User: The target is a bacterial SUF system NifU family Fe-S cluster assembly protein.

Target sequence: MDKLQGGSFGGVDDLYREVILDHFKSPHNKGKLKNANTHSEGVNPLCGDQISVMLLIENDSIKEVKFEGHGCAISQSAASMMTDVIKGRLIKDVKELSATFKKIFGIEDPEYTTTAPLDEIGDAVALEGVRKYPVRIKCALLSWNTLLESIKNHEKKEGSL

Starting minibinder: NEYDLSEEEIEKIMDASKEAAEIMVEKLIKGYDFDGEEIDKIYEYASKQAYKDVKKAFKGMDSEEFESFLKAAAELATEEAIHGVLEERKAAQ

Structure prediction before any mutation:
Amino acid sequence: MDKLQGGSFGGVDDLYREVILDHFKSPHNKGKLKNANTHSEGVNPLCGDQISVMLLIENDSIKEVKFEGHGCAISQSAASMMTDVIKGRLIKDVKELSATFKKIFGIEDPEYTTTAPLDEIGDAVALEGVRKYPVRIKCALLSWNTLLESIKNHEKKEGSL
Amino acid sequence: NEYDLSEEEIEKIMDASKEAAEIMVEKLIKGYDFDGEEIDKIYEYASKQAYKDVKKAFKGMDSEEFESFLKAAAELATEEAIHGVLEERKAAQ
Repeated sequence: MDKLQGGSFGGVDDLYREVILDHFKSPHNKGKLKNANTHSEGVNPLCGDQISVMLLIENDSIKEVKFEGHGCAISQSAASMMTDVIKGRLIKDVKELSATFKKIFGIEDPEYTTTAPLDEIGDAVALEGVRKYPVRIKCALLSWNTLLESIKNHEKKEGSL
Repeated sequence: NEYDLSEEEIEKIMDASKEAAEIMVEKLIKGYDFDGEEIDKIYEYASKQAYKDVKKAFKGMDSEEFESFLKAAAELATEEAIHGVLEERKAAQ
């Protein structure tokens, strides 16, 4: 019996790694969005991760989303998973989904305190396994924080009218 | 073999996985005070797990995809092994 198996190398950990590697190998919604009306770029200086999030927001809904970037498997797969979750959603719901995602790491969002049901974050729930690697939690959050910044940029434009 | 890989492909994947694990372990153990036995455990796990992941996904990859996926697999495996060794330390106390 392998003594290194104490929950760290089996069960949920196996699922998390397979989902991460699948999204890394075959990312969803990666590319440019020509008709984006808001965007933002985030960087994680620890590992050099860089994520750009491009949105088409209409009627307070995310009509289209794309991301670009480079970095570790956790940041790239988290971005891929995020785009599946948020496409077609209302901005209000996306903010709740972001707060729900942060809570799987024990993080309370100071601004967006209402959460969505956990089963609404799709494959992103697999990233819970990353909580065991505290230095990597920032990699998992990069795309979602960049998403929220892109939404804030859009809201600033609408408010200045 | 279940992935229809030649002996040469298997050898290539195995050798590349060992090299990727060496690189990732050296990079990711910085800031820890692991001893040689602990580092050996981390390396052994990382190389074996990267080999399993890449062997499963190898077919259809070009060489750039292979290198990128191998690095990702070794990195994840190294993080898992570091966590496992730290848990063993706690259990020994």

Model: All structures and binding effects here are computed predictions, not measurements.

User: Binder E79 salt-bridges target R136, A81 grazes target F9, and E88 has no steady contact. Is E to V at position 79, A to V at 81 and E to L at 88 a gain or a loss?

Model: Seemingly a loss in predicted binding, so the start remains the baseline for further changes. V79 rests against target Y133 and R136 without the salt bridge, a likely cost. V81 brushes target L4, and L88 meets target F9.

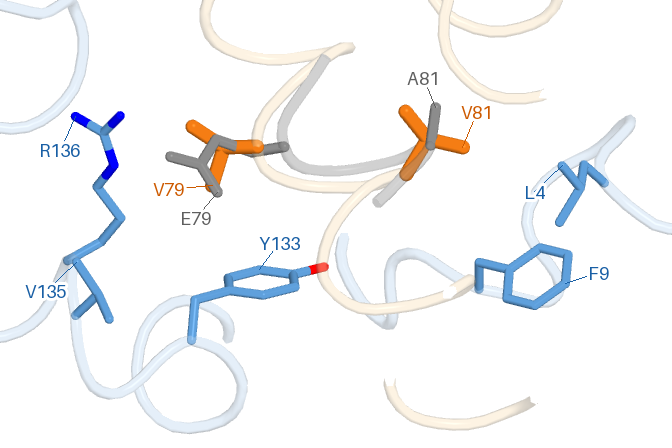
E to V at 79 and A to V at 81 (old gray, new orange) near target L4, F9, Y133 and R136 (blue). In every panel, a dashed line is a polar contact in that particular model; the text counts only contacts that most of the models share.

User: Binder L76 touches target R17 and I74. Does L to F at position 76, with E to D at noncontacting 88, weaken binding?

Model: Yes, greatly, in the prediction. F76 adds target V12, I20 and L21, and D88 skims target S8 and F9. Those extra contacts don't explain the loss.

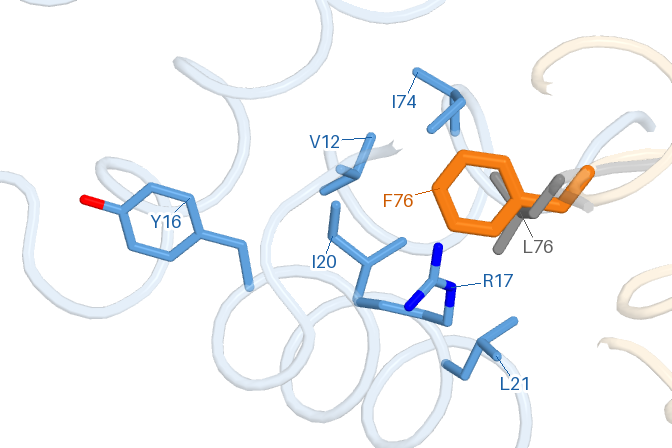
L to F at 76 among target V12, R17, I20, L21 and I74.

User: What would you expect from L to V at position 76, plus E to D at 75, where glutamate lies along and salt-bridges target R136?

Model: Expect much weaker binding. D75 keeps only the bridge, and V76 loses target I74. Both side chains may be too short to pack well.

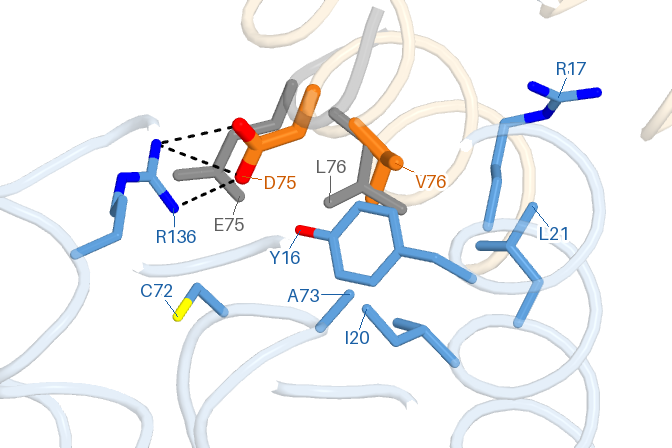
L to V at 76 and E to D at 75 near target R17 and R136.

User: Binder A72 touches target F24. Is A to K at position 72 a gain or a loss, alongside E to A at 75 and E to P at 79, both partners of target R136?

Model: A large predicted loss, with no reliable placement on the target. Removing both acids probably hurts, and proline may disrupt the binder's third helix.

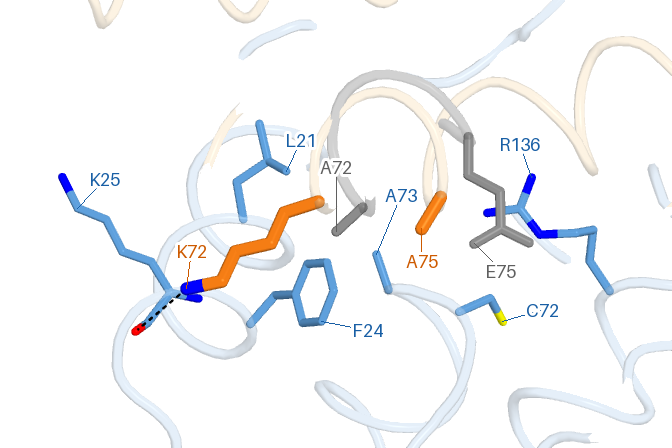
A to K at 72 and E to A at 75 near target F24 and R136.

User: Binder E80 salt-bridges target R17. Does E to R at position 80 weaken binding, with E to M at 75 and E to P at 79?

Model: Yes, modelled binding falls sharply. The binder sits differently: M75 meets target D119 and V125, P79 grazes target G122, and R80 pairs with target D123. Losing three acids plausibly unseats it.

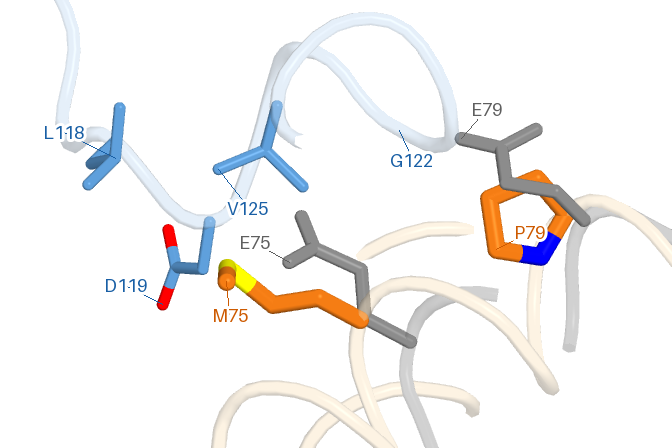
E to M at 75 and E to P at 79 near target D119, G122 and V125, with the old binder overlaid on the new pose.

User: Binder Y45 touches target F9, and F69 touches target L21 and K25. What about Y to R at position 45, F to T at 69 and E to D at 88?

Model: Expect far weaker binding. No convincing complex emerges, perhaps because two aromatic packing surfaces disappear.

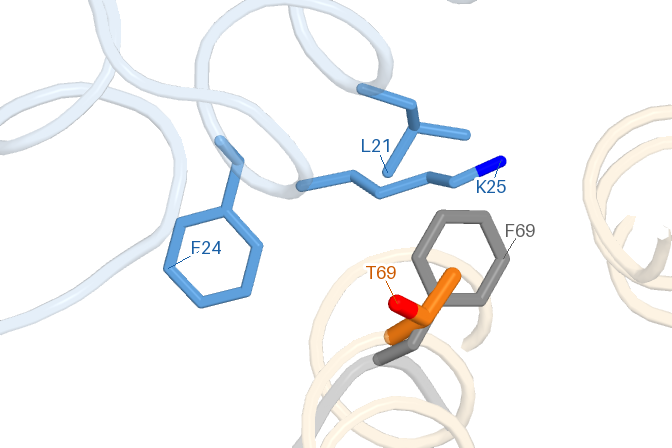
F to T at 69 near target L21, F24 and K25.

User: Is F to Y at position 69, with E to D at 79 opposite target R136, a gain or a loss?

Model: Seemingly a gain in predicted binding, and both changes enter the baseline. Y69 retains target L21 and K25, while D79 keeps its bridge and adds target Y133. The shorter acid may fit better, though neither change is isolated.

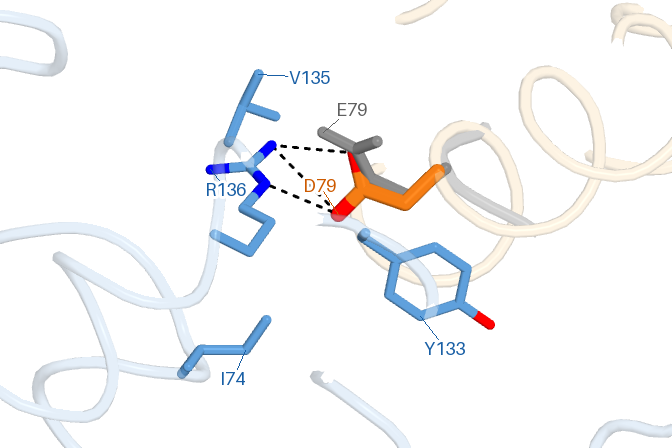
E to D at 79 near target Y133 and R136.

User: Does replacing that acid, D to L at position 79, weaken binding, with A to I at 72, against target F24, and V to I at 85, which grazes target F9?

Model: Yes, the predicted drop is large, and placement becomes uncertain. Leucine cannot salt-bridge, and I72 may crowd target F24.

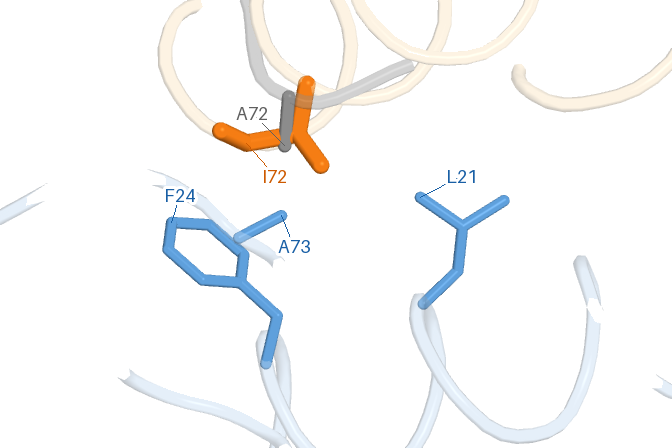
A to I at 72 near target L21 and F24.

User: Binder K48 lacks steady contacts, and binder A73 brushes target R17 and L21. H83 touches target Y133 and K132, hydrogen-bonding the latter's backbone. What follows from K to L at position 48, A to M at 73 and H to L at 83?

Model: Expect much weaker binding. The binder shifts: L48 meets target L4 through G6, M73 meets target L21 and F24, and L83 loses the hydrogen bond. Methionine's bulk may be what pushes binder Y69 off target L21.

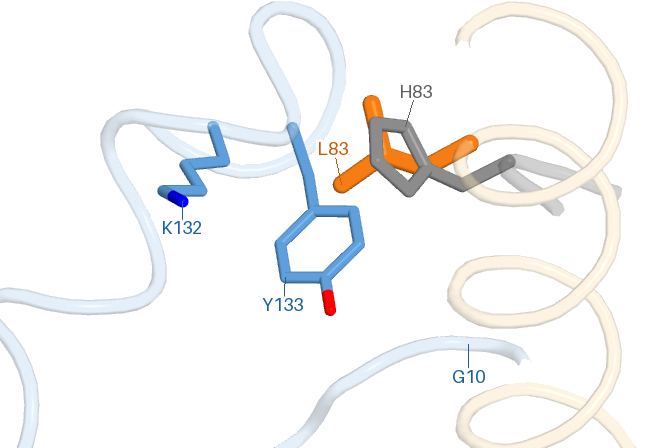
H to L at 83 near target K132 and Y133.

User: Binder M61 touches target K25. Is M to L at position 61 a gain or a loss, with E to D at 75 and A to V at 81?

Model: A computed loss. L61 retains target K25 and V81 meets target F9. D75 again keeps its bridge but loses packing against target R136, a plausible cause.

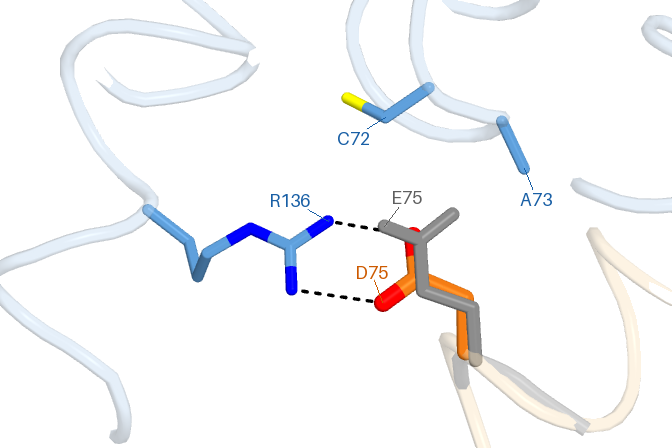
E to D at 75 near target R136.

User: Does H to Y at position 83, beside target K132, with D to S at noncontacting 35, weaken binding?

Model: No, predicted binding looks unaffected, and the baseline stays. Y83 lies against target K132 and Y133, its larger ring perhaps offsetting the lost hydrogen bond.

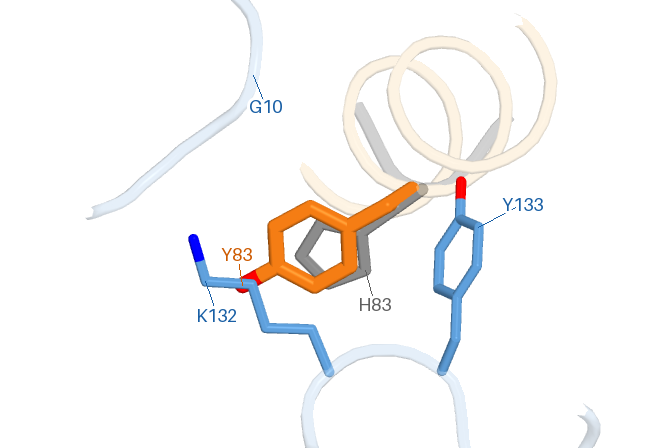
H to Y at 83 near target K132 and Y133.

User: Binder Q49 touches target R17, which D53 salt-bridges while touching target L21. What would you expect from Q to E at position 49 and D to W at both 53 and 79?

Model: Expect far weaker binding. Both tryptophans make contact but forfeit salt bridges. E49 pairs with target R17 yet nears target D14, and binder E80 nears target D13, so repulsion probably contributes.

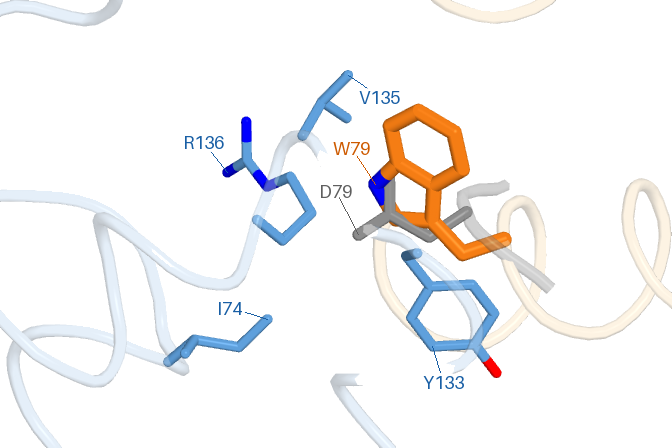
D to W at 79 near target Y133, V135 and R136.

User: Binder S47 and L70 lack steady target contacts. Is S to A at position 47, L to A at 70 and H to Y at 83 a gain or a loss?

Model: Seemingly a gain in modelled binding, making this candidate the baseline. Y83 retains target K132 and Y133, and binder A73 gains a backbone hydrogen bond to target R17. Since the earlier Y83 candidate is a wash, the alanines may help indirectly, perhaps through helix packing.

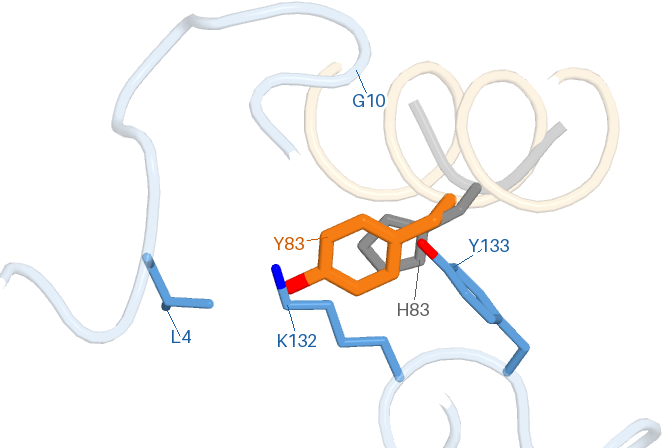
H to Y at 83 near target L4, K132 and Y133.

User: Binder Y45 now has no steady partner, while Y69 touches target L21 and K25. Does Y to K at position 45, with Y to F at 69, weaken binding?

Model: Yes, severely, by prediction. F69 keeps those contacts and K45 makes none, but the binder shifts, pulling Q49 and D53 off target R17. Y45 might support the binder's own fold.

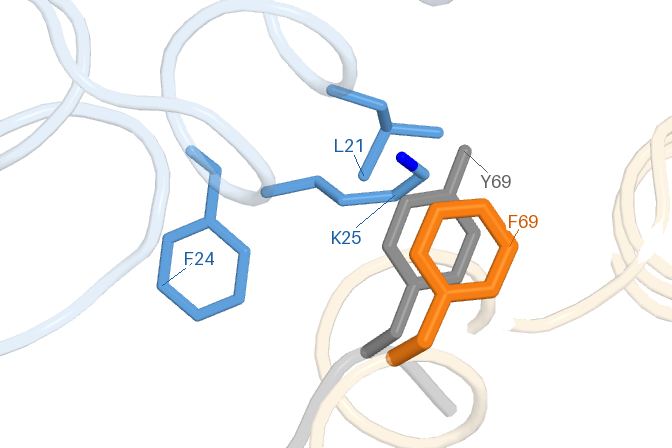
Y to F at 69 near target L21 and K25.

User: What would you expect from E to D at position 8, E to Q at 67 and A to G at 81, all currently without steady contacts?

Model: Expect roughly unchanged binding, and the same baseline. Only G81 reaches the target, grazing its F9, probably too lightly to matter.

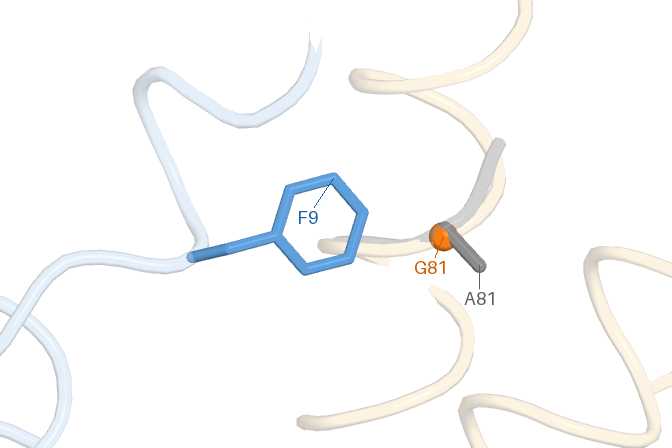
A to G at 81 near target F9.

User: Is E to D at position 8, with K to Q at both 41 and 55, a gain or a loss? None steadily touches the target.

Model: Seemingly neither; a predicted wash, so nothing carries forward. Q41 reaches target K3 and L4, apparently adding little.

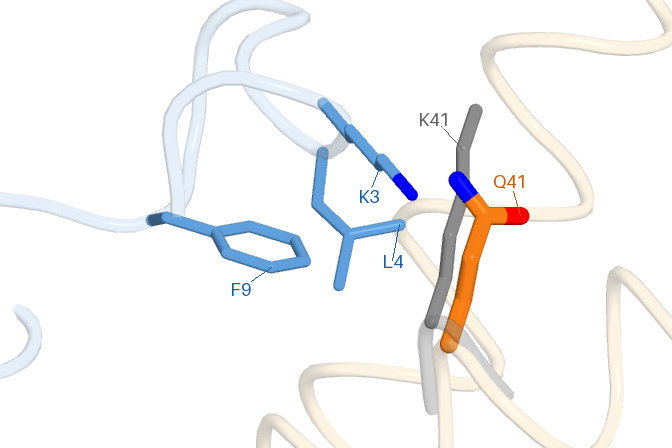
K to Q at 41 near target K3 and L4.

User: Binder E75 and E80 bridge target R136 and R17, respectively. Does E to Q at position 75, E to L at 80 and E to F at noncontacting 88 weaken binding?

Model: Yes, predicted binding weakens. Q75 touches target R136 and hydrogen-bonds target A73's backbone, L80 meets target Y133, and F88 finds no partner. That probably cannot replace two salt bridges.

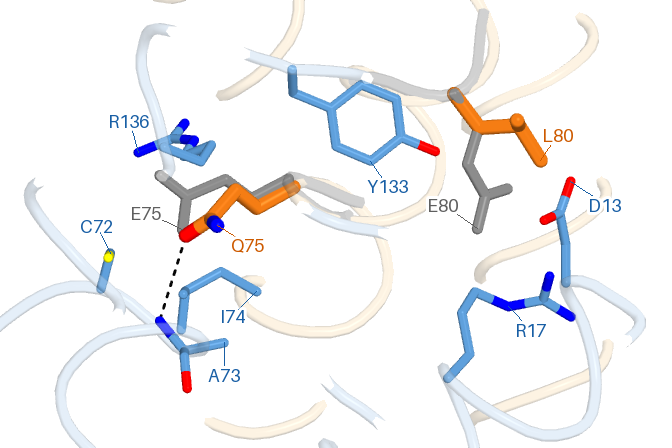
E to L at 80 and E to Q at 75 near target R17, A73, Y133 and R136.

User: Which candidate is best overall?

Model: The one carrying A47, Y69, A70, D79 and Y83, predicted to bind far better than the start.

Final sequence: NEYDLSEEEIEKIMDASKEAAEIMVEKLIKGYDFDGEEIDKIYEYAAKQAYKDVKKAFKGMDSEEFESYAKAAAELATDEAIYGVLEERKAAQ

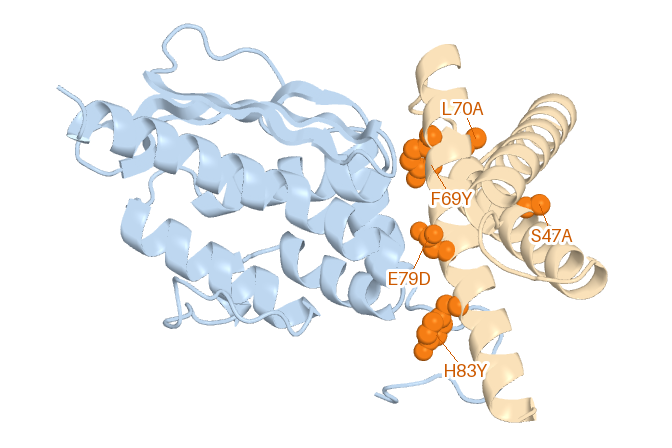
The final complex, target pale blue and binder pale orange, with changed side chains as orange spheres.

User: What does this target want from a binder?

Model: The predictions favor acids facing two arginines: binder D53 and E80 at target R17, and a long E75 and short D79 at target R136. They also favor well-fitted packing: Y69 against target L21 and K25, small residues at 72 and 73, L76 against target I20, L21 and I74, and an aromatic ring at 83 beside target K132 and Y133.

They disfavor removing those acids, resizing L76, putting proline in the third helix, or adding acid near target D14. Because every candidate combines changes, these individual preferences remain inferences.